# Substitutions in an antibody Fv directed at HypA

The target is the hydrogenase maturation factor HypA from Thermodesulfobacteriota: MHELPVTEKILETALAHAEQHGLSRIHSITLKIGELTDLEDRWLNHYFDYLSKDTIAAGAHLVVIRVPIVLKCNVCQTRCETTKEKMADEKCPHCGAEQRFSILSGREYFIEEMAAK

The starting Fv, numbered sequentially along each chain: VH: EVQLQESGPSLVKPSQTLSLTCSVTGDTISSNSWSWIRKFPGNKLEYMGYILSRGRRYYHPSLKSRISITRDTSKNQHYLQLSSVTTEDTATYYCANFFLDYWGEGTLVTVSA VL: DIVLTQSPATLSVTPGDSVSLSCRASQSVEEWLHWYQQKSHESPRLLIKYATTRESGIPSRFSGSGSGTDFTLSINSVETEDFGMYFCQQDYDRPRTFGGGTKLEIK

All structures and outcomes here are computed, and none has been confirmed by experiment.

## Heavy F99I + light D93S

Heavy F99I + light D93S gives a poorer predicted binder than its parent, the starting design. In CDR-H3, heavy Phe99 lies against target His2, Leu4 and Tyr47, whereas isoleucine trades Tyr47 for Pro5. In CDR-L3, light Ser93 gives up the aspartate's salt bridge to target Lys53. Either loss could matter.

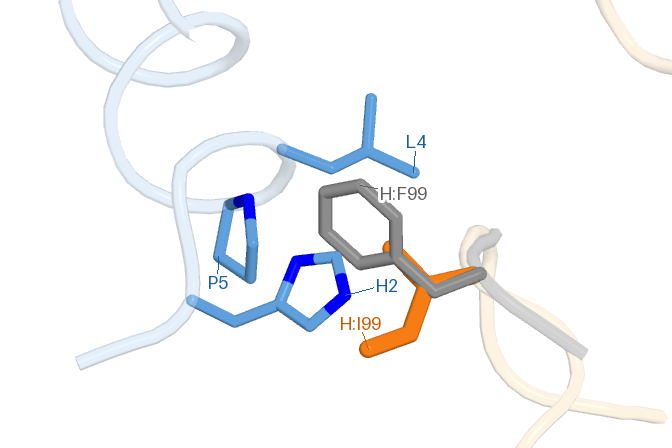
Heavy F99I near target His2, Leu4 and Pro5, with the old binder overlaid on the new pose (old side chain gray, new orange, target residues blue). Throughout, dashed lines are the polar contacts of just the one model drawn; only those that persist from model to model count as bonds in the text.

## Heavy G55Y + light R96F

With heavy G55Y + light R96F, the model finds binding far less likely. In the parent, heavy Gly55 in CDR-H2 only grazes target Glu8, as light Arg96 in CDR-L3 does target Tyr50. Rings may crowd these sites, but the candidate cannot be placed reliably enough to tell.

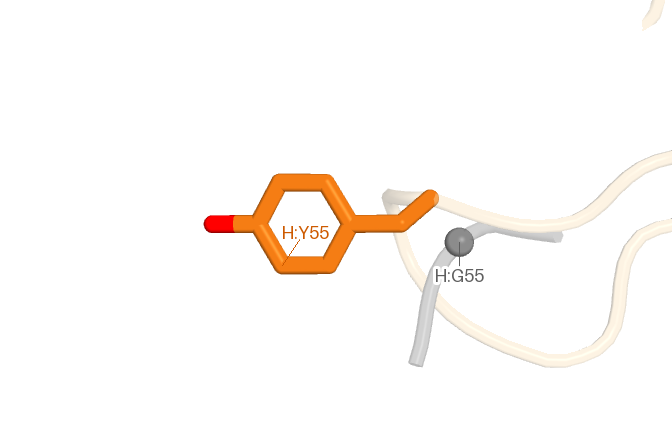
Heavy G55Y, with the variant overlaid on the parent's pose and no target residue close enough to draw.

## Heavy L52S + R54P + R56K

The CDR-H2 candidate heavy L52S + R54P + R56K is expected to be a much weaker binder, and its position on the target is uncertain. The parent's heavy Leu52 rests against target Glu8 and Leu51, heavy Arg54 hydrogen-bonds to Glu8 through its backbone, and heavy Arg56 pairs with Glu12. Serine offers less nonpolar surface and proline has no backbone NH, so the loop's hold may suffer in several ways.

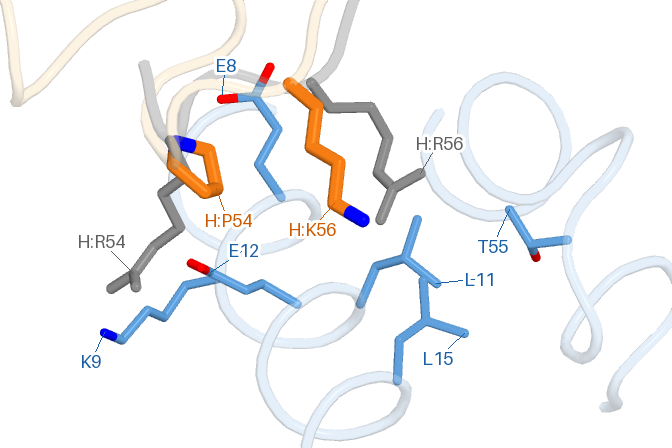
Heavy R54P and R56K with target Glu8, Lys9, Leu11, Glu12, Leu15 and Thr55.

## Light D93M + R96Y

Light D93M + R96Y makes a far poorer predicted binder, again without a dependable pose. Methionine cannot keep light Asp93's salt bridge to target Lys53, and tyrosine brings a rigid ring to light 96, near target Tyr50. Their effects cannot be separated.

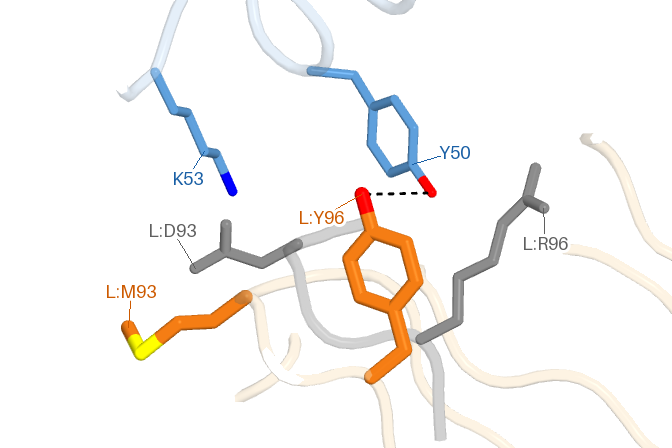
Light D93M and R96Y beside target Tyr50 and Lys53.

## Heavy D101E + light R94P

Heavy D101E + light R94P is more likely to bind, by the model, and becomes the parent. Heavy 101 in CDR-H3 has no lasting target contact in either form. Light Arg94 in CDR-L3 gives up a salt bridge to target Asp54 and a hydrogen bond to the backbone of target Tyr50, while proline nestles against that tyrosine and Lys53.

A stiffer, closely fitting loop may outweigh those polar bonds, though neither substitution is tested alone. CDR-H2 also adjusts: heavy Arg54 takes over the bridge to target Glu12, and the backbone at heavy 55 and 56 bonds to target Glu8.

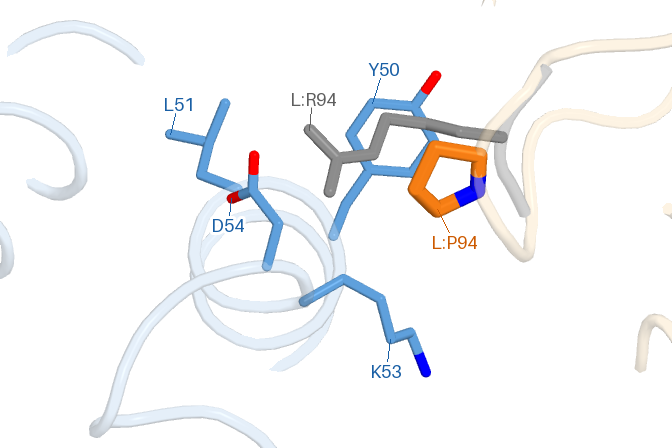
Light R94P among target Tyr50, Leu51, Lys53 and Asp54.

## Heavy R54L + R57T + light W32F

Combining heavy R54L + R57T + light W32F yields a better predicted binder, and all three are carried forward. Heavy Leu54 keeps the backbone hydrogen bond to target Glu8 and lies along Glu8 and Glu12, while heavy Arg56 regains the Glu12 salt bridge. Removing a positive charge beside target Lys9 may help.

Heavy 57 stays clear of the target, and light Phe32 in CDR-L1 meets target Trp43 and His46 as tryptophan did. Elsewhere, heavy Phe98 now reaches target Leu51. The credit belongs to the set as a whole.

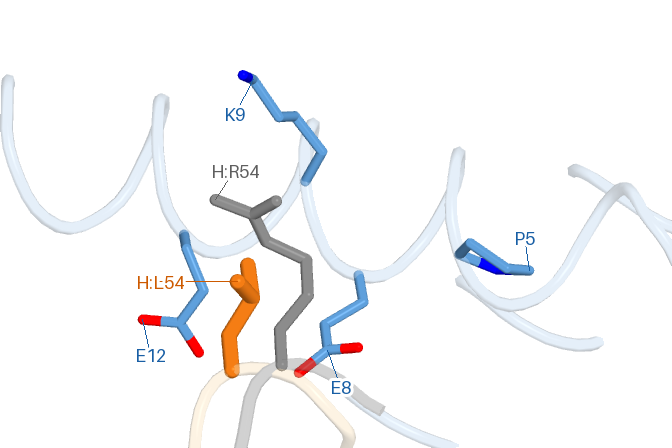
Heavy R54L beside target Pro5, Glu8, Lys9 and Glu12.

## Heavy R56P + Y58S + light D91L

Predicted binding is much weaker with heavy R56P + Y58S + light D91L. Heavy Pro56 forfeits the salt bridge to target Glu12, and heavy Ser58 loses a marginal contact with target Asp54. Light Leu91 in CDR-L3 keeps the backbone bond to target His46 and adds packing against target Tyr47 and Tyr50. The lost bridge is a plausible cause, and the added packing does not rescue the combination.

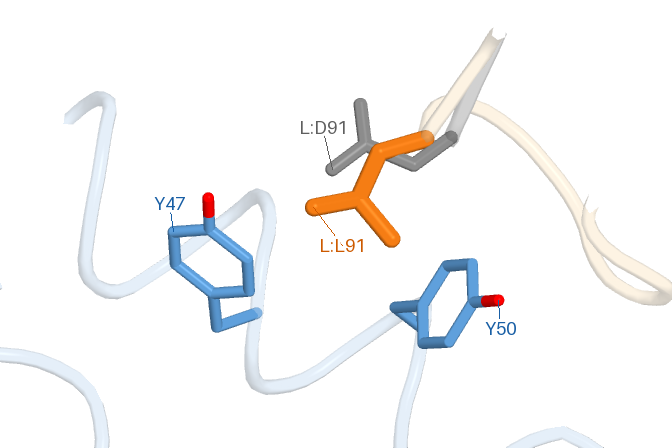
Light D91L next to target Tyr47 and Tyr50.

## Light E55V

Light E55V leaves predicted binding about the same, so the parent is retained. Neither glutamate nor valine at this CDR-L2 position makes steady contact with HypA, which probably explains the indifference.

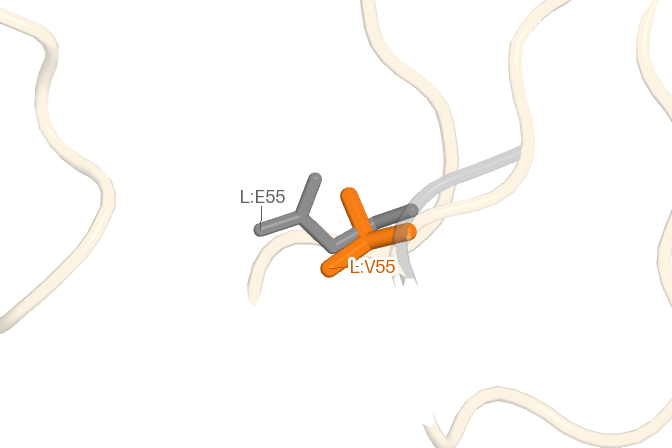
Light E55V, with no target residue near enough to draw.

## Heavy G55N + F99V + light F32S

By the model, heavy G55N + F99V + light F32S is far less likely to bind. Heavy Asn55, like glycine, only brushes target Glu8. Heavy Val99 keeps target Tyr47 but no longer reaches Met1 or Leu4. Light Ser32 swaps a ring's packing against target Trp43 and His46 for a hydrogen bond to His46, and light Asp91 loses its backbone bond to that histidine. Shrinking both aromatic residues probably uncovers too much nonpolar surface.

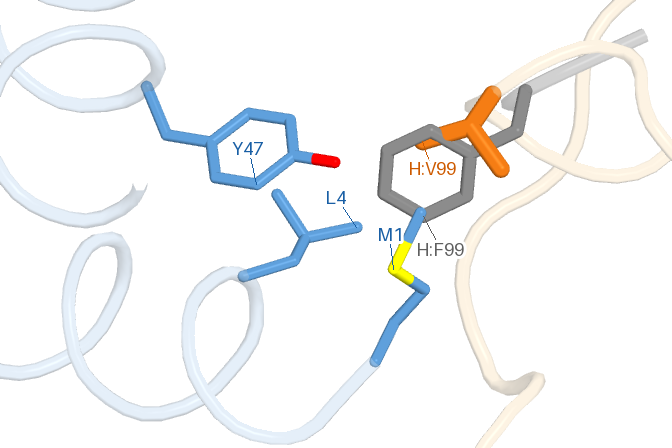
Heavy F99V with target Met1, Leu4 and Tyr47.

## Light Y92N + R96Y

The CDR-L3 pair light Y92N + R96Y is expected to bind much more weakly. Light Tyr92 skims target His46 and Tyr50, and asparagine keeps only the first. Light Tyr96 actually meets target Tyr50 more fully than arginine does, so the contacts explain little. Every candidate with a ring at light 96 has fared badly, though always with another substitution present.

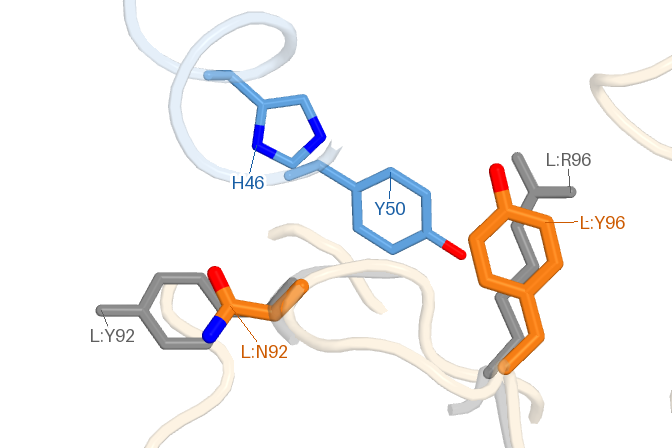
Light R96Y and Y92N near target His46 and Tyr50.

## Heavy F98L

Heavy F98L alone produces a far poorer predicted binder. The phenylalanine in CDR-H3 sits against target Leu4, Tyr47, Tyr50 and Leu51, whereas leucine leaves this patch and merely grazes Glu8. Heavy Leu54 also loses its hold on target Glu8, and heavy Arg56 its bridge to Glu12, although new hydrogen bonds form to both glutamates. The broad, flat ring appears to anchor the interface in a way that hydrophobicity alone cannot.

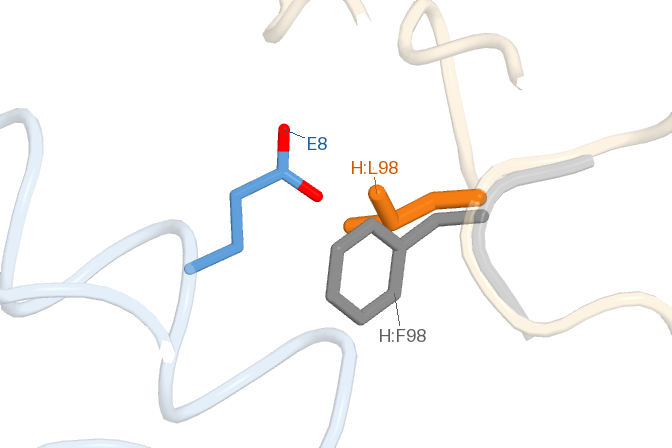
Heavy F98L and target Glu8, with the old binder overlaid on the new pose.

## Light R96A

Light R96A is expected to be a stronger binder and becomes the parent. Alanine, like arginine, has only slight contact with target Tyr50, but nearby light Asp91 now settles against that ring. Removing a long, charged side chain may relieve crowding, an inference consistent with the earlier aromatic substitutions here.

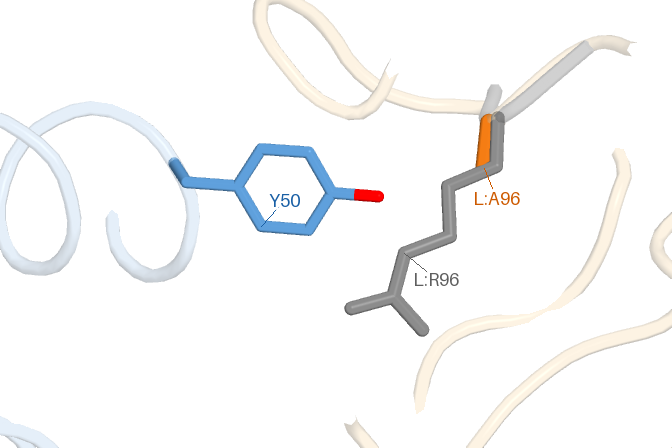
Light R96A near target Tyr50.

## Heavy L52V + F98Y

With heavy L52V + F98Y, the Fv is a much poorer predicted binder. The shorter heavy Val52 keeps target Glu8 but loses Leu51. Heavy Tyr98 retains target Leu4, Tyr50 and Leu51 but loses Tyr47. Its hydroxyl may suit this nonpolar patch badly, although the valine could equally be responsible.

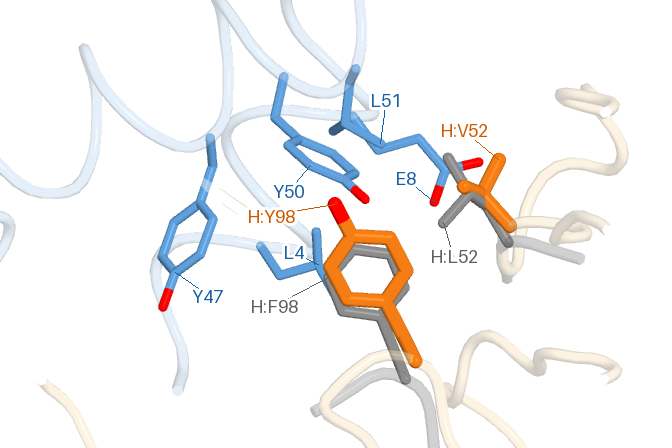
Heavy F98Y and L52V with target Leu4, Glu8, Tyr47, Tyr50 and Leu51.

## Heavy S31I + Y50A + F99W

Heavy S31I + Y50A + F99W is far less likely to bind, by the model. Heavy 31 in CDR-H1 stays off the target, while heavy Ala50 in CDR-H2 loses the tyrosine's contact with target Leu51. The pose shifts, with heavy Trp99 leaving target Met1 and reaching target Tyr50 and Leu51. Heavy Leu52 parts from target Leu51, and heavy Leu54 from Glu8. A larger ring and a vacated space may together unseat CDR-H2.

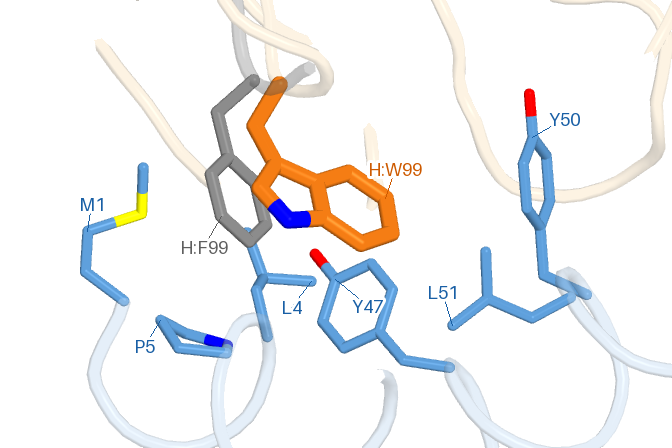
Heavy F99W with target Met1, Leu4, Pro5, Tyr47, Tyr50 and Leu51, the old binder overlaid on the new pose.

## Light E30R + E55V + D91S

Light E30R + E55V + D91S is about as likely to bind as the parent, by the model, and is not kept. Light 30 in CDR-L1 and light 55 remain out of steady contact. Light Ser91 loses the packing against target Tyr50 but preserves the backbone bond to His46. That packing therefore seems dispensable, and may not be why light R96A helped.

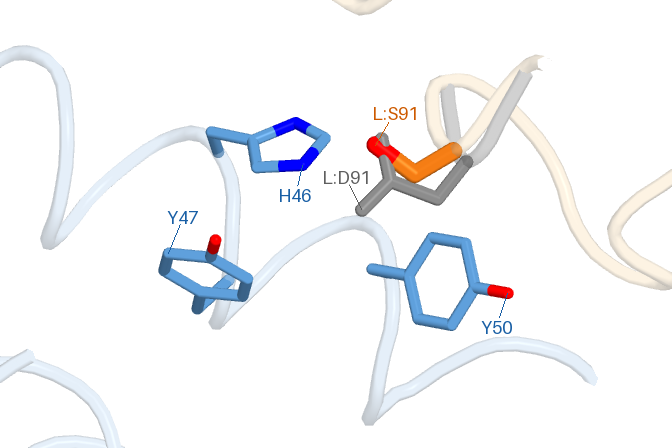
Light D91S beside target His46, Tyr47 and Tyr50.

## The resulting design

The best design carries heavy R54L + R57T + D101E and light W32F + R94P + R96A. It is a far better predicted binder than the start, with a confidently modelled interface.

Its sequence is: VH: EVQLQESGPSLVKPSQTLSLTCSVTGDTISSNSWSWIRKFPGNKLEYMGYILSLGRTYYHPSLKSRISITRDTSKNQHYLQLSSVTTEDTATYYCANFFLEYWGEGTLVTVSA VL: DIVLTQSPATLSVTPGDSVSLSCRASQSVEEFLHWYQQKSHESPRLLIKYATTRESGIPSRFSGSGSGTDFTLSINSVETEDFGMYFCQQDYDPPATFGGGTKLEIK

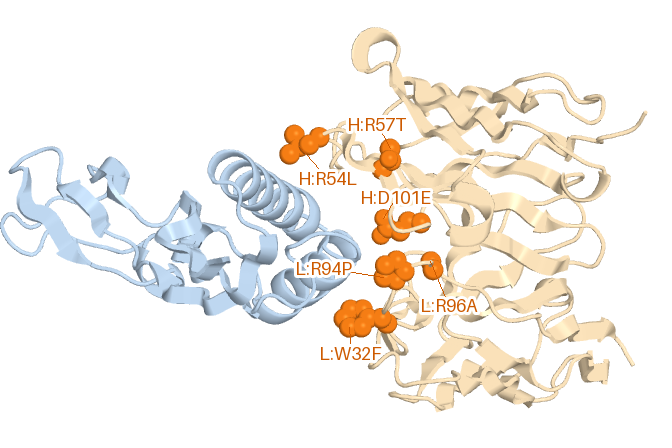
The whole final complex, with the target pale blue, the binder pale orange and side chains that differ from the start as orange spheres.

## What HypA wants from a binder

The predictions favor phenylalanine at heavy 98, against the helical patch of target Leu4, Tyr47, Tyr50 and Leu51. Even leucine is a poor replacement. Around it, they favor keeping heavy Phe99 against target Met1, Leu4 and Tyr47, and heavy Tyr50 and Leu52 against target Leu51, although these were changed only in combinations.

At target Glu8 and Glu12, the favored CDR-H2 offers hydrogen bonds from heavy Ser53 and the backbone of heavy 54, an uncharged leucine at that position, and a salt bridge from heavy Arg56.

On the light chain, the preferred design has an aromatic ring at 32 for target Trp43 and His46, and a backbone bond from 91 to His46. Light Glu31 and Asp93 supply acids for target Arg42 and Lys53. Near target Tyr50, compact residues are favored: proline at light 94 and, on the evidence of a lone substitution, alanine at light 96.

The predictions argue against combinations that shrink the contacting aromatics, put proline at heavy 54 or 56, or place a ring at light 96. They show little to gain at light 30 or 55, which make no steady contact with the target.